The starting design was a 92-residue minibinder that lay with its second and third helices against the regulatory protein SoxS from Rhodobacterales.

Target sequence: MIRKISALLFLWVASATFSTAGTELVMVEEPGCVYCMRWNTEVGPIYPKTPEGQAAPLRRIDLTESLPADLSFRSRPVFTPTFVLMRDGQEVSRIEGYMGDNLFWGMLGMMFEQNSVHRSGG

Starting binder sequence: DRERRRRERSRRIRQKAPKFRRRAAELRRALMRADDDPDRGDRKARFRDSALRALDEFLDVARDERDDPEFDHAYRVFLTLHRFYSEYYLRD

This is the structural model for those sequences.
């Protein structure tokens, strides 16, 4: 009797962790990128603490290196910073450039809504 | 050589500056008119305010000829904003 209840709780915990898998925000950066450094200062420290950061965890890649084999981009990124919304390693949308946190959060919110990214919380 | 290509690209973009200013002004007016839709709510207002600030920053950078990397970046942000506005507000 007690063993069956424990098994159900175990499955519930596994389901919770699965709900965040497969969606990520890929930041394409490079050495010397001034606007990348601004994002890292203004948004980077708080991003993982937000509903957006929990729904699409940040993954950083360096444009000067080979693109990861597990990511499929619609076109090779050529501008930094570029933020690419990935679903199961497939690009669904991107934001090119960064000109302040207010604009970033607004465009990120639209991108998530247009692509059905669920933000927990609130 | 990379610096020369960047300067040439920026010069071509600046030659189109009157066209870009008109497009930015058109987008700005469209964002201002979007506030007349009572069904759009506060989310659209917050995006509009952020977009208006970004357009003003782009127009300021477009007037300053001293910093080509800032102009190229501001131009890219403007193009991205224009695409998102078209997908978000003009798809209907």
């Amino acid at each position: 009797m007690i063993r069956k209840i424990s098994a159900l709780l175990f499955l519930w915990v596994a389901s919770a962790t699965f709900s965040t898998a497969g969606t990520e925000l890929v930041m394409v950066e490079e050495p010397g990128c001034v606007y990348c450094m601004r994002w890292n200062t203004e948004v980077g420290p708080i991003y993982p603490k937000t509903p957006e950061g929990q729904a699409a965890p940040l993954r950083r890649i360096d444009l000067t290196e080979s693109l990861p084999a597990d990511l499929s981009f619609r076109s090779r990124p050529v501008f930094t910073p570029t933020f690419v919304l990935m679903r199961d390693g497939q690009e669904v949308s991107r934001i090119e450039g960064y000109m302040g946190d207010n604009l970033f959060w607004g465009m990120l919110g639209m991108m998530f809504e247009q692509n059905s990214v669920h933000r927990s919380g609130g | 050589d990379r610096e020369r290509r960047r300067r040439e690209r920026s010069r071509r973009i600046r030659q189109k500056a009157p066209k870009f200013r008109r497009r930015a002004a058109e987008l700005r007016r469209a964002l201002m008119r979007a506030d007349d839709d009572p069904d759009r709510g506060d989310r659209k207002a917050r995006f509009r305010d952020s977009a208006l600030r970004a357009l003003d920053e782009f127009l300021d950078v477009a007037r300053d000829e001293r910093d080509d990397p800032e102009f190229d970046h501001a131009y890219r942000v403007f193009l991205t904003l224009h695409r998102f506005y078209s997908e978000y507000y003009l798809r209907d």

On binder helix 3, His73, Arg76, Val77, Thr80 and Arg83 followed the target strand and loop from Arg94 to Met99, while Phe84 and Tyr88 reached the target helix carrying Met107 and Met110. From helix 2, Phe47 met target Gly106 and Met110, Ser50 met Leu103, and Glu57 met Met99. All structures and binding changes described here were computed, and none was checked by experiment. Each round applied swaps to the template, the best design up to that point.

## Round 1: T80Y+F84T

With T80Y+F84T, predicted binding was far weaker. Binder Thr80 had hydrogen-bonded to the backbone of target Glu96, and Phe84 had covered target Ile95, Met107, Met110 and Met111. The variant could not be placed reliably, so crowding at 80 and lost hydrophobic cover at 84 remained only possible explanations.

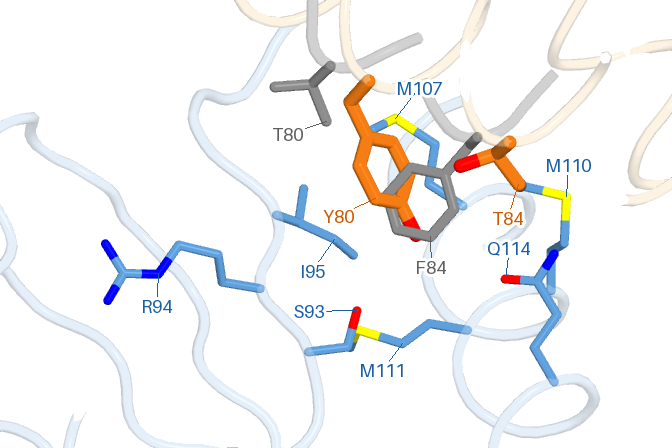
T80Y+F84T, with old side chains in gray, new ones in orange, and target residues including Ile95, Met107 and Met110 in blue. These views use one predicted model apiece and draw its polar contacts as dashes; the text follows the consensus of the predictions, so the two can differ.

## Round 2: A51L+E57V

A51L+E57V left predicted binding essentially unchanged. Binder position 51 still only grazed target Leu103, and valine rested on target Met99 as glutamate had, so the greasier side chains found no new partners.

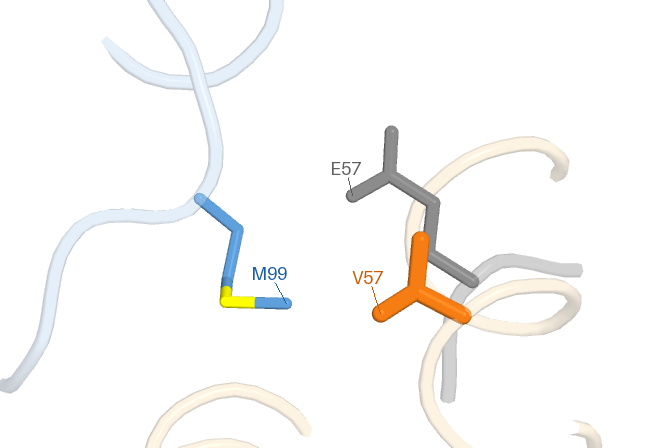
E57V beside target Met99.

## Round 3: R83L

The predicted effect of R83L was neutral. Binder Arg83 had hydrogen-bonded to the backbone of target Arg94, whereas leucine made no lasting contact, suggesting that this bond contributed little.

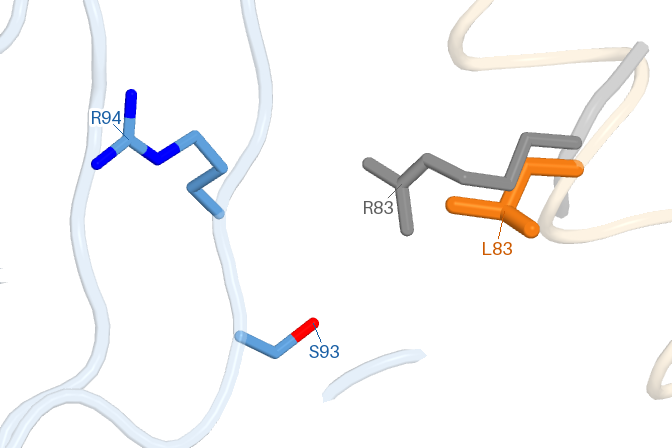
R83L with target Ser93 and Arg94.

## Round 4: R53L

R53L made no appreciable difference to predicted binding. Neither arginine nor leucine engaged the target consistently from this helix 2 position.

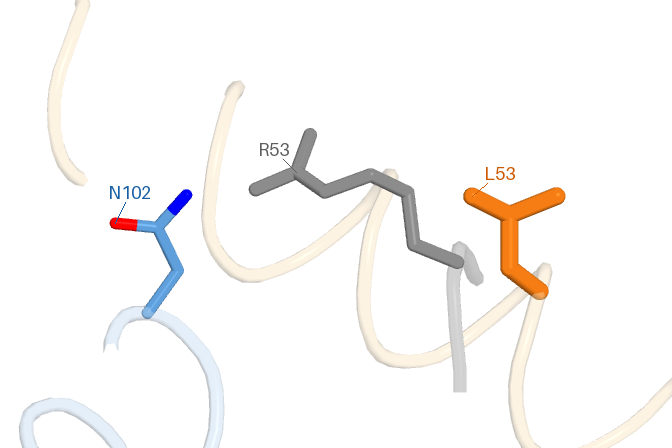
R53L with target Asn102.

## Round 5: Y88F

Predicted binding held level with Y88F. Without its hydroxyl, the binder ring leaned on target Gln114 instead of Met110, and binder Phe47 picked up target Met107, apparently an even trade.

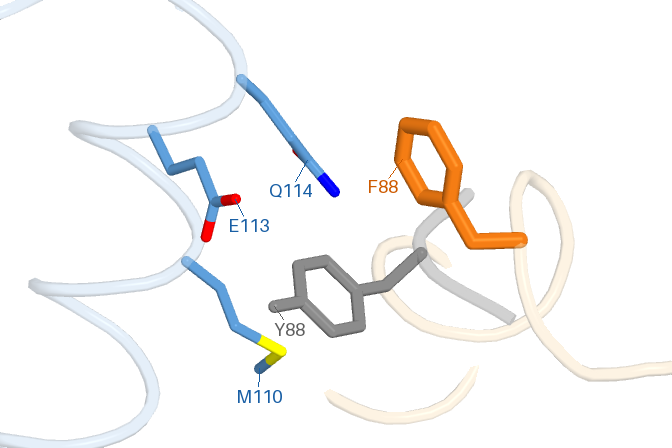
Y88F near target Met110, Glu113 and Gln114.

## Round 6: F84L

F84L improved predicted binding and became the template. Leucine gave up target Ile95, kept Met107, Met110 and Met111, and hydrogen-bonded through its backbone to target Gln114. Binder Tyr88 also reached target Glu113. A smaller aliphatic side chain may have settled among the methionines more easily than a rigid ring.

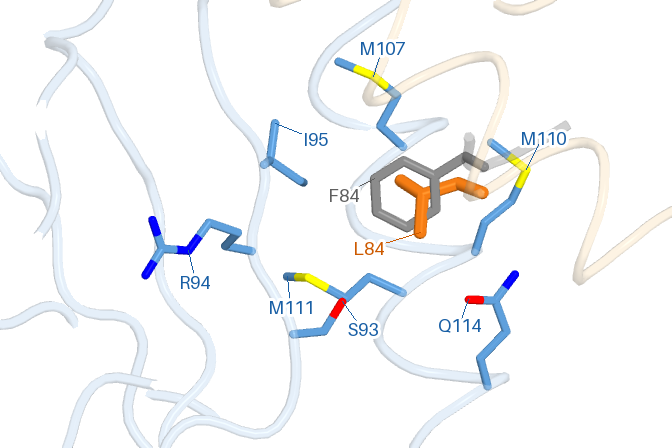
F84L among target Ile95, Met107, Met110, Met111 and Gln114.

## Round 7: L81M+L84Y

L81M+L84Y reduced predicted binding and was not kept. Binder position 81 retained target Leu103 but lost Met107. Tyr84 also lost Met107 while hydrogen-bonding to target Ser93, and binder Arg83 released target Arg94. Uncovering Met107 may have outweighed the new polar bond, though neither swap was tested alone.

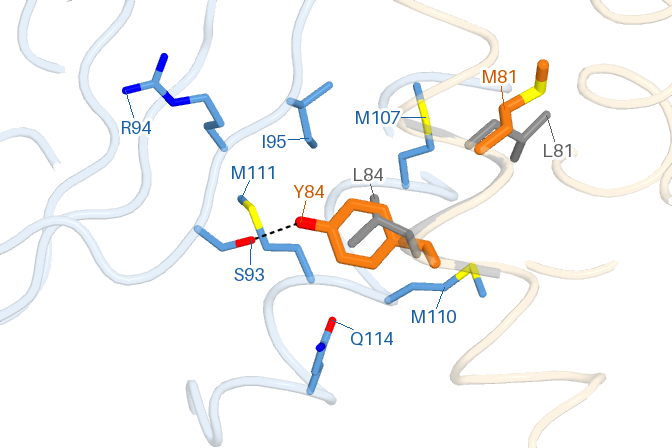
L81M+L84Y with target Ser93, Met107, Met110 and Met111.

## Round 8: R43A

R43A made predicted binding much stronger and joined the template. Binder Arg43, on helix 2, had lacked a stable partner, but alanine sat against target Gly109. Binder Phe47 moved from target Leu103 to Met107, and binder Ala54 took up Leu103. Glycine leaves a flat patch on a helix, and trading a long, charged side chain for a methyl group plausibly allowed a closer fit there.

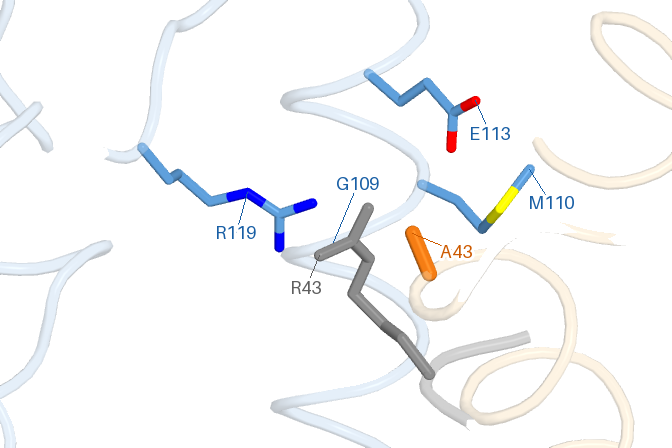
R43A near target Gly109, Met110 and Glu113, with the old binder overlaid on the new pose.

## Round 9: L81W

The predicted effect of L81W was strongly negative. Tryptophan still touched target Met107, and new contacts appeared elsewhere, but binder Phe47 lost target Gly106 and Met107, and binder Ser50 lost target Leu103. The bulky indole probably wedged that part of helix 2 away.

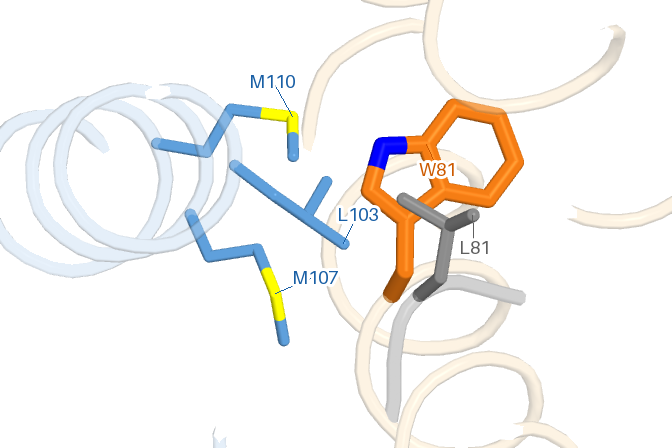
L81W with target Leu103, Met107 and Met110.

## Round 10: S50M

S50M sharply reduced predicted binding. Binder Ser50 had nestled against target Asn102 and Leu103, while methionine reached Gly106 instead. The gap between the helices seemed to suit a short side chain, and serine stayed.

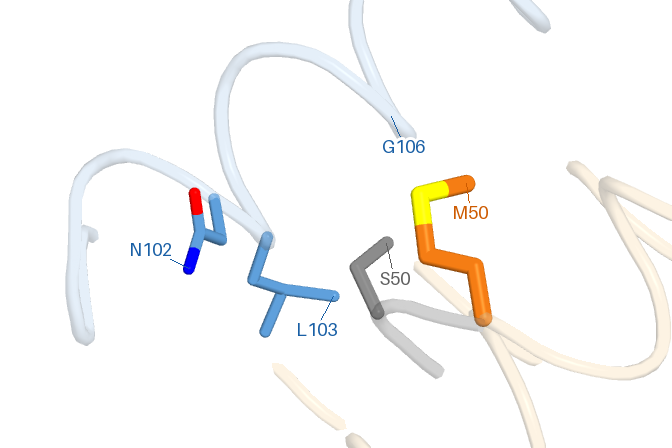
S50M facing target Asn102, Leu103 and Gly106.

## Round 11: A54L+R76V

Predicted binding was weaker with A54L+R76V. Binder Leu54 stayed on target Leu103 and Val76 on target Phe79, but the salt bridge from Arg76 to target Glu96 gave way to simple contact. Binder Phe47 also slipped from target Met107 to Leu103. Either the lost charge pair or the added bulk at 54 could have been responsible.

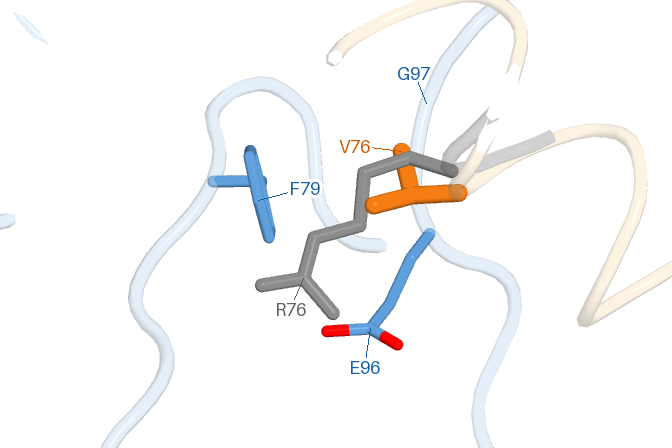
R76V beside target Phe79, Glu96 and Gly97.

## Round 12: G41T+V61I

G41T+V61I had a positive predicted effect, and both swaps entered the template. Neither old residue had held a contact with the target. Now Thr41, in a binder loop, lay against target Glu113 and hydrogen-bonded to it, while Ile61 brushed target Met99. Binder Leu84 lost target Met111. The gain could not be assigned to either swap alone.

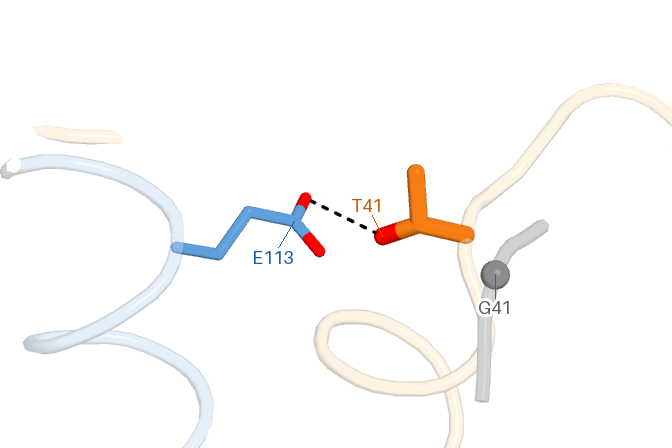
G41T next to target Glu113.

## Round 13: K44E+H73N

After K44E+H73N, predicted binding was about the same. Binder Glu44 settled on target Met110. Asn73 covered less of the target than histidine had, yet preserved the contact with target Tyr35 and the hydrogen bond to the Tyr98 backbone. New contacts from binder Glu57 and Ala74 to target Met99 may have compensated.

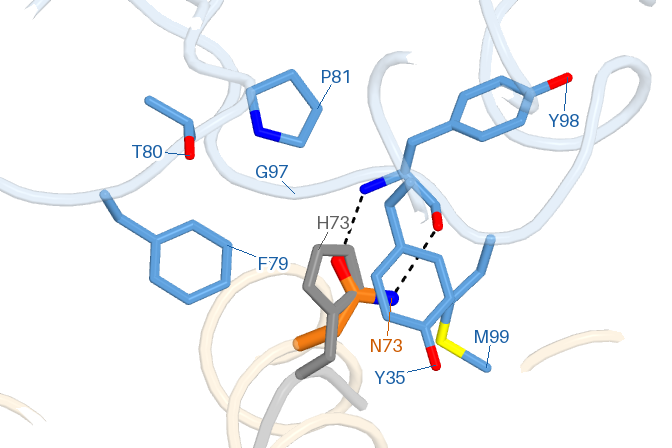
H73N among target Tyr35, Phe79, Gly97, Tyr98 and Met99.

## Round 14: L84M

L84M was neutral for predicted binding. Binder Leu84 had been touching only target Met107, and methionine added Met110 and Met111. Both aliphatic side chains seemed to suit the patch, and wider contact brought no evident benefit.

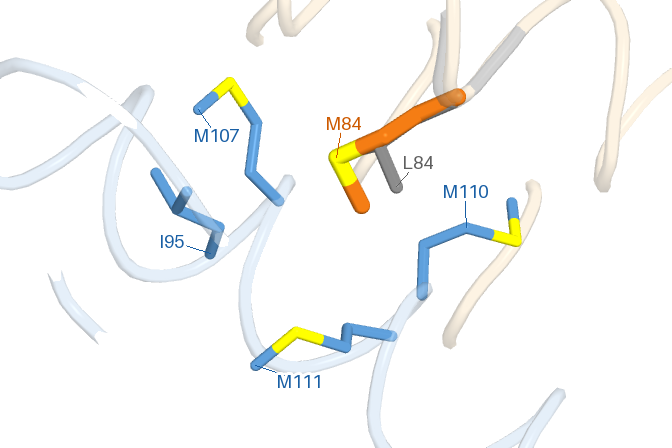
L84M with target Ile95, Met107, Met110 and Met111.

## Round 15: K44E

On its own, K44E left predicted binding unchanged. Lysine had skimmed target Met110 and Glu113, and glutamate rested on Met110. Charge apparently mattered little here, which also suggested that H73N had been roughly neutral in round 13.

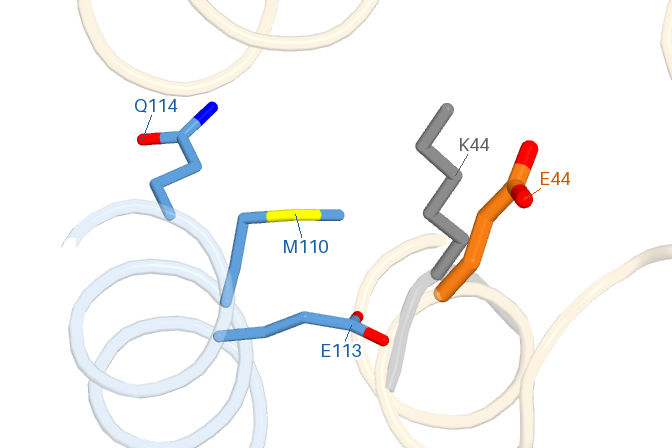
K44E near target Met110, Glu113 and Gln114.

## Round 16: T41M

T41M had no clear predicted effect. Methionine lost the hydrogen bond to target Glu113, and binder Ala43 also left that residue, while binder Leu84 regained target Met111. The threonine's bond therefore looked dispensable, and was a doubtful explanation for the gain in round 12.

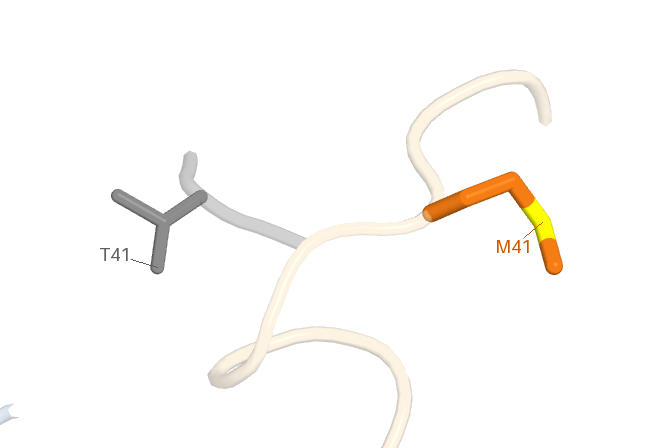
T41M, with the old binder overlaid on the new pose and no target residue near enough to draw.

## Round 17: L81I

Predicted binding stayed much the same with L81I. Binder position 81 exchanged target Met107 for Leu103, while binder Ala74 gained target Met99 and Val77 lost target Tyr98. A hydrophobic residue of leucine's size appeared to fit where tryptophan had not.

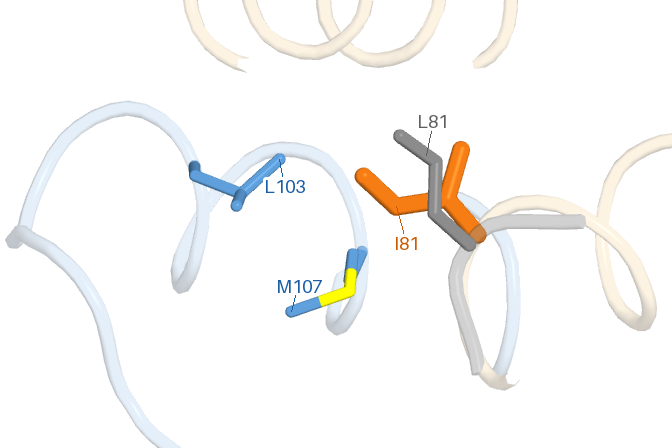
L81I with target Leu103 and Met107.

## Round 18: K44L+S50D

K44L+S50D greatly weakened predicted binding. Neither new residue kept hold of the target, the binder shifted, and its Thr41 and Ala43 parted from target Glu113. Placing aspartate's charge beside hydrophobic target Leu103 was the likelier cause, since position 50 had already been sensitive and 44 tolerant, but the paired swaps left this unproven.

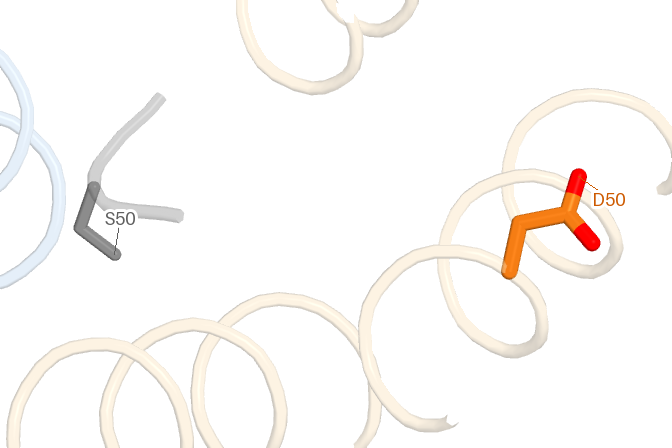
S50D, with the old binder overlaid on the new pose and no target residue within drawing range.

## Round 19: Y88W

Y88W neither improved nor reduced predicted binding. Tryptophan lay on target Met110 and Gln114 just as tyrosine had, and binder Leu84 regained target Met111. The site seemed to have room for a larger ring without rewarding it.

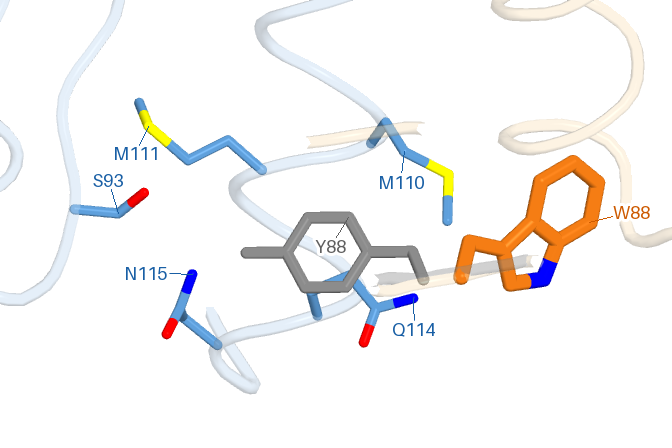
Y88W near target Met110, Met111 and Gln114.

## The final design

The best design was the template from round 12, carrying G41T+R43A+V61I+F84L. Its predicted binding was far stronger than that of the start, and its interface was modelled with confidence.

Final binder sequence: DRERRRRERSRRIRQKAPKFRRRAAELRRALMRADDDPDRTDAKARFRDSALRALDEFLDIARDERDDPEFDHAYRVFLTLHRLYSEYYLRD

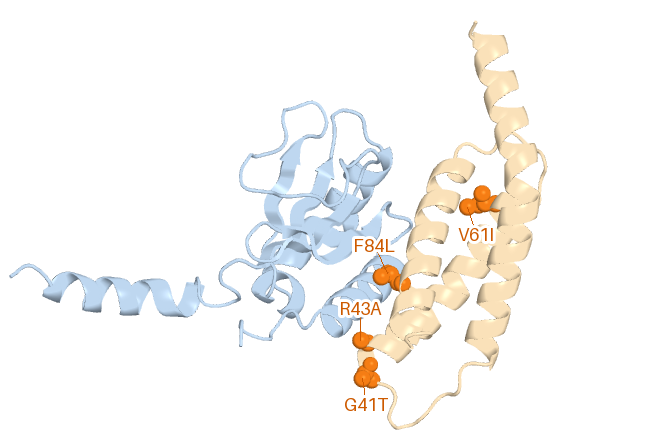
The whole final complex, with the target in pale blue, the binder in pale orange, and side chains that differ from the start as orange spheres.

## What the target wanted

Along the target's strand and loop, the predictions favored keeping binder Thr80 bonded to the Glu96 backbone, Arg76 paired with that residue's charge, and Val77 against Gly97 to Met99. Support for 76 and 80 came only from paired swaps, and 77 was never varied. Histidine or asparagine at binder position 73 supplied the bond to target Tyr98.

Against the target helix, they favored close, largely hydrophobic packing: binder Phe47 over target Gly106, Met107 and Met110, alanine at 43, a small uncharged residue at 50, and medium aliphatic side chains at 81 and 84. Binder position 88 accepted each aromatic ring tried, and Thr41 with Ile61 helped as a pair.

The choices to avoid in the binder were arginine at 43, bulk at 50 or 81 and, less certainly, negative charge at 50 or a ring at 84. Simply making binder positions 51, 53, 57 or 83 more hydrophobic brought no predicted gain.